User: Which surface of this DUF2007 domain-containing protein from Bacteroidota does my minibinder cover?

The target sequence is MAADELIHIYSGSFLNAQFVANVLDENNIKCMVKDDYQNSIIAGWVSPGSENSVRVFVAKKDVEAAKEVIKNARD

The starting binder is SELDRRFERLLRRVLRWVRRKRRLIAQGRIHDEHVIRLVEEVIELVRFIIKHYRKGKVRLAIRLLQIVLRVIN

Expert: Its second and third helices cover a target helix bearing Phe14, Leu15, Gln18, Phe19, Asn22 and Glu26. They also reach the target's Ser13 and Glu51, both in loops, and the end of its chain, Ala73 to Asp75. All structures and binding effects here come from computed predictions rather than measurements.

User: The starting design is the first reference, meaning the best so far. Its Ile50, in helix 2, has no steady target contact. Is Ile50Val an improvement?

Expert: No, it is predicted to be on par. Valine makes no steady contact either, so the lost carbon probably matters little to the interface.

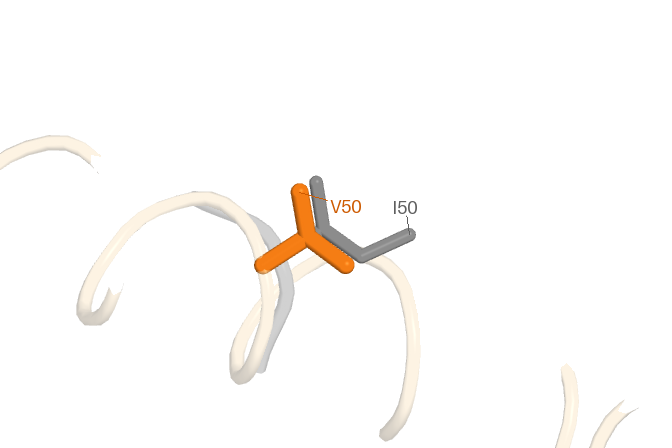
Ile50Val, with no target residue near enough to draw; close-ups show the old side chain in gray, the new one in orange and target residues in blue. Only one of the repeated predictions is pictured each time, with dashes for its possible hydrogen bonds; some don't hold up in repeat predictions, and the text doesn't count them.

User: Binder Phe48, in helix 2, rests against target Phe19 and Arg74. How does Phe48Asp alter the interaction?

Expert: The predicted interaction is greatly diminished, and the variant has no dependable placement on the target. A short, charged aspartate probably cannot replace the nonpolar cover over Phe19, even with a positive arginine nearby.

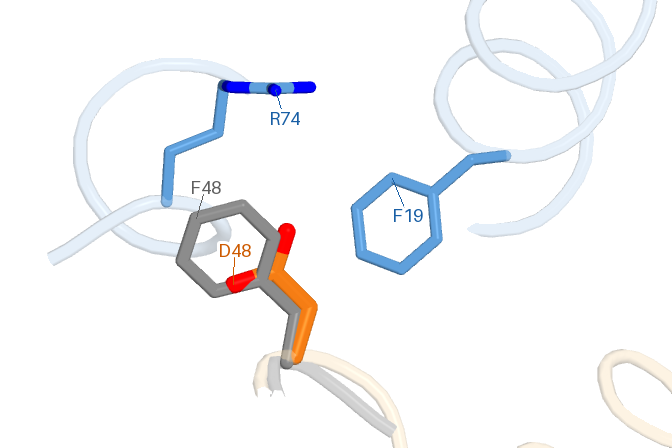
Phe48Asp laid onto the earlier design's pose, with target Phe19 and Arg74.

User: Val39, in binder helix 2, makes no lasting target contact. Give me a call on Val39Thr: keep, cut or indifferent?

Expert: Indifferent; predicted binding is flat. Threonine is similar in shape and also stays off the target. Elsewhere, binder Arg63 gains packing against target Asn22, without apparent benefit.

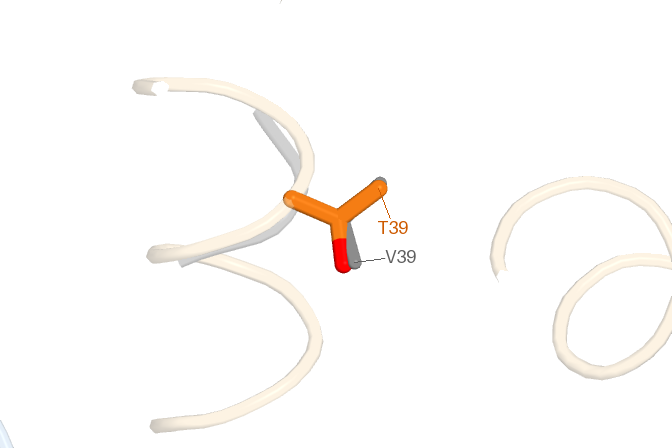
Val39Thr, with no target residue close enough to show.

User: Leu64, in binder helix 3, lies against target Phe19 and Asn22. Would the binder bind better or worse after Leu64Ser?

Expert: Worse, according to the prediction, and its position on the target becomes uncertain. Small, polar serine likely leaves a gap where leucine covers the Phe19 ring.

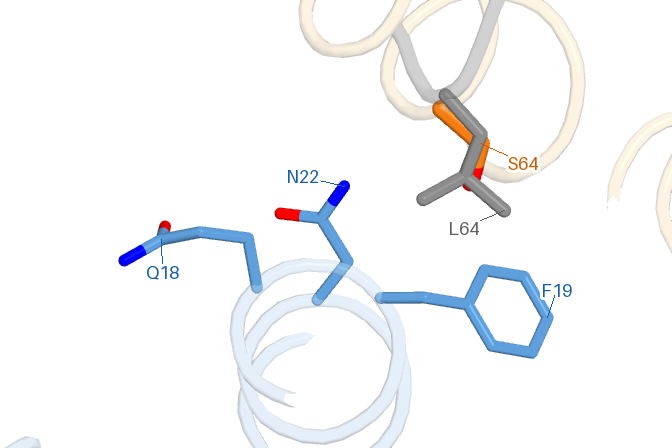
Leu64Ser beside target Gln18, Phe19 and Asn22.

User: Binder Val68, in helix 3, just grazes target Leu15. Characterise the binding outcome of Val68Ile.

Expert: Improved binding is predicted, so this variant becomes the reference. Isoleucine still touches Leu15 only lightly. Its extra carbon may fill the space beside that leucine better, though the contacts alone don't explain the gain.

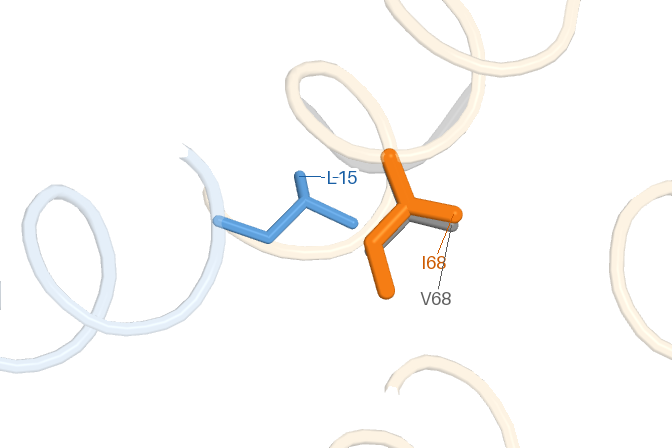
Val68Ile beside target Leu15.

User: Leu3, early in binder helix 1, has no steady contact with the target. Does Leu3Asp improve on the new reference?

Expert: No, the two are predicted to be about level. Aspartate does not engage the target either, and its negative charge is generally comfortable near the start of a helix.

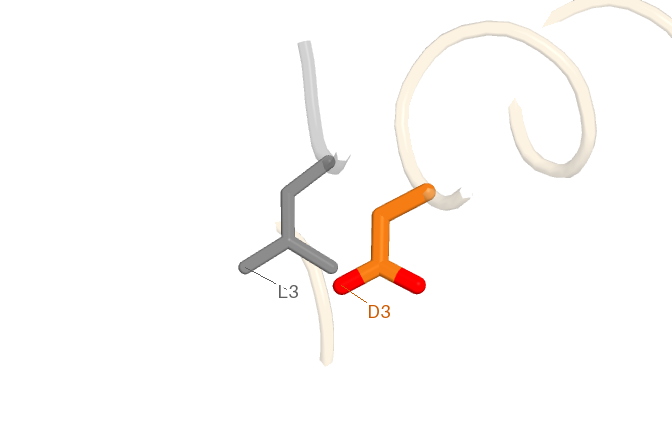
Leu3Asp, with no target residue within drawing range.

User: Binder Val35, in helix 2, forms no regular target contact. What does Val35Ile do to the interaction?

Expert: It leaves the modelled interaction essentially unaltered. Isoleucine also stays clear of the target, so its extra bulk presumably adds nothing to the interface.

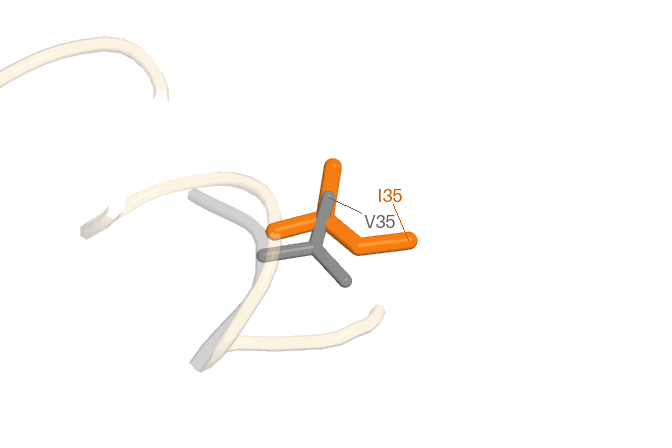
Val35Ile, with no target residue near enough to appear.

User: Leu60, in binder helix 3, sits against target Asn22 and Glu26. Keep, cut or indifferent on Leu60Glu?

Expert: Cut; predicted binding worsens sharply, and no reliable binding arrangement emerges. The mutation puts a negative charge next to the target's negative Glu26, so repulsion probably compounds the loss of leucine's packing.

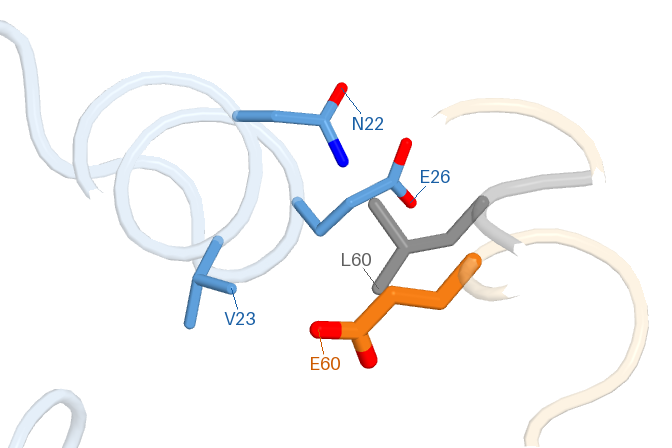
Leu60Glu with target Asn22, Val23 and Glu26.

User: In the reference, binder Arg63 on helix 3 hydrogen-bonds to target Asn22. Is binding better or worse after Arg63Gln?

Expert: Much worse, by prediction, with the docking left in doubt. Glutamine can form hydrogen bonds, but it is shorter and neutral. It may fall short of Asn22, and it lacks arginine's attraction to the nearby acidic target residues Asp25 and Glu26.

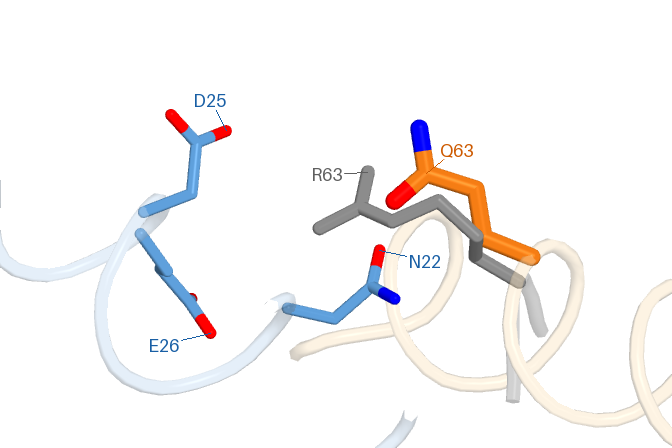
Arg63Gln with target Asn22, Asp25 and Glu26.

User: Back to binder Phe48 and its contacts with target Phe19 and Arg74. How would you characterise Phe48Leu?

Expert: Greatly improved binding is predicted, and the reference now carries Phe48Leu along with Val68Ile. Leucine keeps both contacts, and binder His52 now also settles against Phe19. Unlike aspartate, leucine preserves the nonpolar surface, and being smaller than phenylalanine, it may let helix 2 sit more snugly.

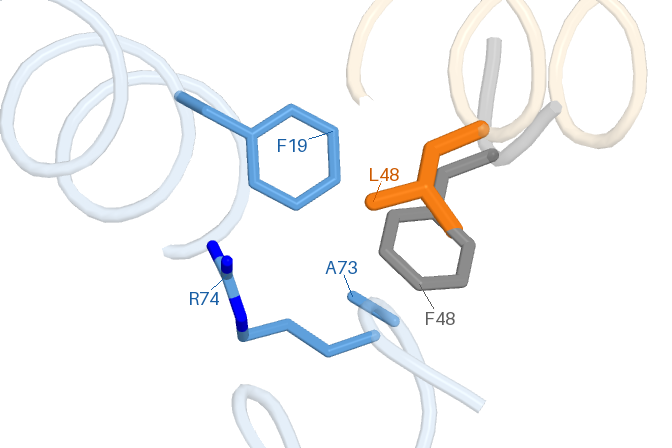
Phe48Leu with target Phe19, Ala73 and Arg74.

User: Gln27, in binder helix 1, has no persistent target contact. Is Gln27Glu an improvement over that reference?

Expert: No, it comes out on par in the prediction. Glutamate finds no target partner, so the new charge is probably too remote to matter.

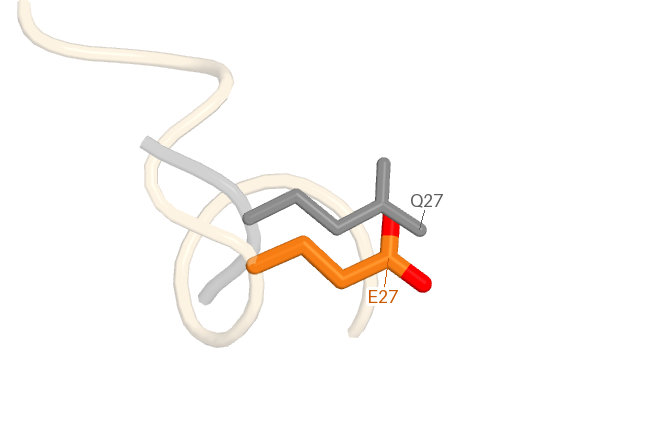
Gln27Glu, with no target residue close enough to draw.

User: Binder Leu45, in helix 2, nestles against target Leu15 and Phe19. State how Leu45Tyr alters the interaction.

Expert: The computed interaction is severely diminished, and the binder can't be placed with confidence. Tyrosine's rigid ring may be too large for this space, and its hydroxyl may be buried without a partner.

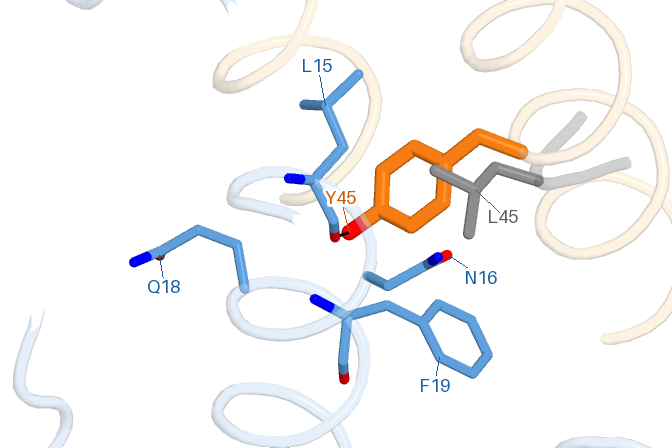
Leu45Tyr among target Leu15, Asn16, Gln18 and Phe19.

User: What is your call on Leu45Lys, replacing that same leucine against target Leu15 and Phe19?

Expert: Cut; binding is predicted to worsen greatly, again without a trustworthy pose. Lysine is flexible, but would bring a charge into a greasy patch. Together with tyrosine, it suggests this site wants a compact, fully nonpolar side chain.

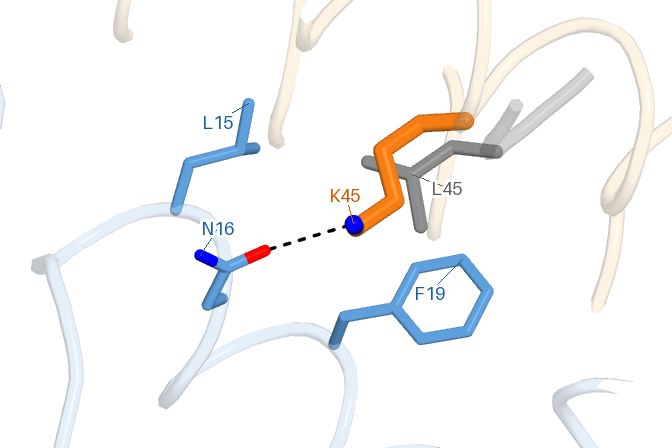
Lysine in place of binder Leu45, beside target Leu15, Asn16 and Phe19.

User: Lys51, in binder helix 2, hydrogen-bonds to the backbone of target Asp75. Would Lys51Pro bind better or worse?

Expert: Far worse, the prediction says. Proline holds no steady contact with the target and cannot donate that hydrogen bond. It also tends to disrupt helices, which could displace the neighbouring binder residues Leu48 and His52. This trial cannot separate the two effects.

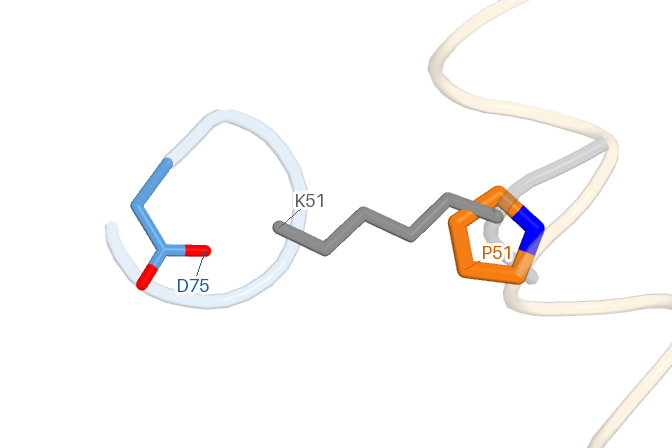
Lys51Pro beside target Asp75.

User: Glu33, near the start of binder helix 2, makes no steady target contact. Characterise the outcome of Glu33Pro.

Expert: Essentially unchanged binding is predicted, and proline remains off the target too. A helix's first turn usually accepts proline more readily than later turns do, which may explain the contrast with position 51.

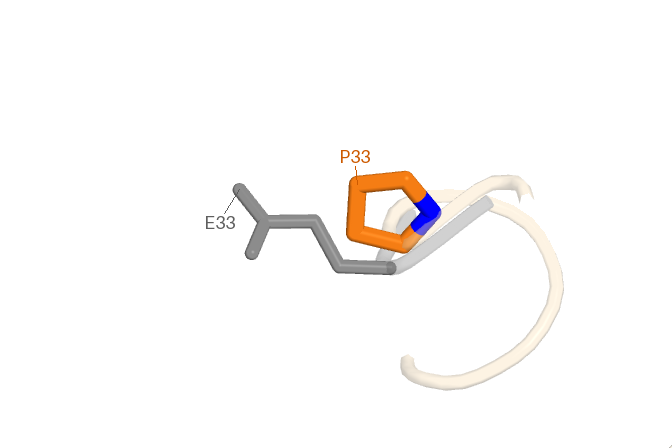
Glu33Pro, with no target residue in drawing range.

User: Binder His34, in helix 2, brushes the target's loop at Ser47 and Pro48. Is His34Glu an improvement?

Expert: No, it is expected to be on par. Glutamate skims target Ser50 instead. Trading one faint loop contact for another seems to matter little.

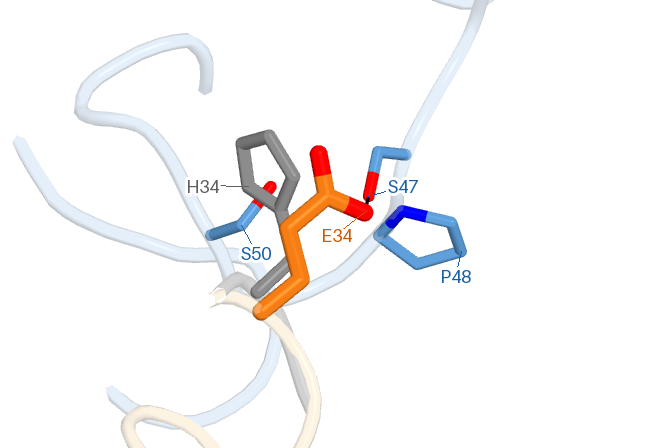
His34Glu near target Ser47, Pro48 and Ser50.

User: Leu38, in binder helix 2, makes only glancing contact with target Leu15. How does Leu38Ile affect the interaction?

Expert: The predicted interaction stays about the same. Isoleucine lightly touches target Trp45 instead. Both side chains are nonpolar and equal in size, and neither appears to contribute much packing.

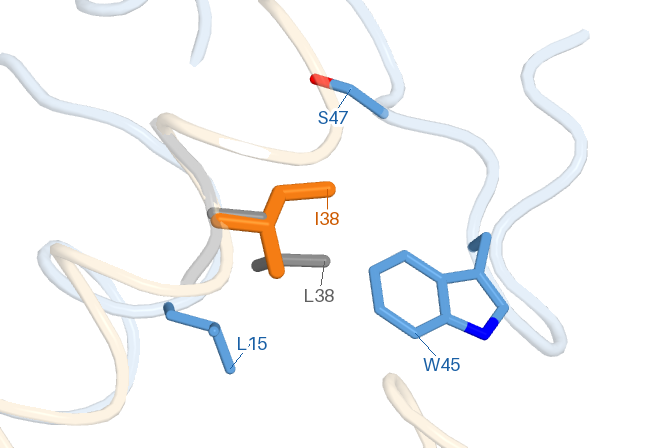
Leu38Ile near target Leu15, Trp45 and Ser47.

User: Binder Glu41, in helix 2, hydrogen-bonds to target Ser13. Keep, cut or indifferent on Glu41Leu?

Expert: Cut; predicted binding falls steeply, and the variant has no well-defined position on the target. Leucine cannot accept a hydrogen bond from the serine hydroxyl, so the binder probably loses a polar anchor that nonpolar bulk cannot replace.

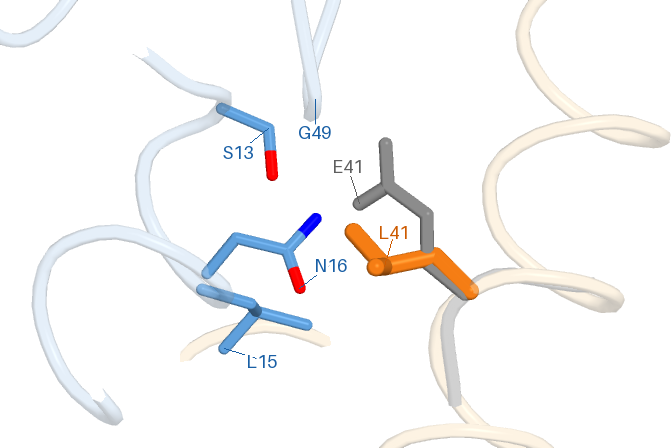
Glu41Leu laid onto the earlier design's pose, with target Ser13, Leu15, Asn16 and Gly49.

User: Which design is best overall?

Expert: The one carrying Val68Ile and Phe48Leu. It is predicted to bind far better than the start, with a confidently modelled interface.

Its sequence is SELDRRFERLLRRVLRWVRRKRRLIAQGRIHDEHVIRLVEEVIELVRLIIKHYRKGKVRLAIRLLQIILRVIN

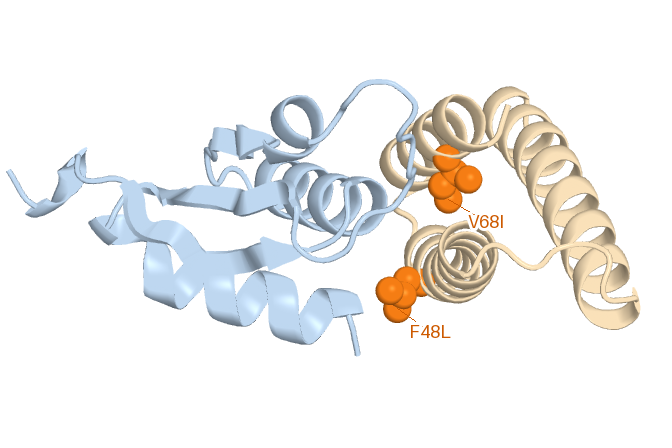
The final complex, with the target in pale blue, the binder in pale orange and the side chains that differ from the start as orange spheres.

User: So what does this target want from a binder?

Expert: The predictions favor medium-sized nonpolar side chains over the target's Leu15 and Phe19: leucine at binder positions 45, 48 and 64, and isoleucine at 68, which packs against Leu15 in the final model. Binder Leu60 extends that cover to target Asn22 and Glu26. Binder Ile67 lies on target Gln18, and Val71 on Phe14 and Leu15, though neither is tested here.

Around this core, they favor binder Glu41 for target Ser13, and Lys51 in an unbroken helix for the backbone of target Asp75. Arginine is preferred to glutamine at binder position 63, although it shows no steady contact in the final model. Also untested are binder His52, which meets target Phe19 and Ala73, and the salt bridges from binder Arg37 to target Glu51 and from binder Lys57 to target Glu26.

The predictions argue against charge at binder positions 45 and 48, an acid at 60, serine at 64, proline at 51 and leucine at 41. At 45 and 48, leucine is also favored over the aromatic rings tried. The mutations tried at positions with faint or no target contact are roughly neutral, except for the slightly larger side chain at 68, beside the nonpolar patch.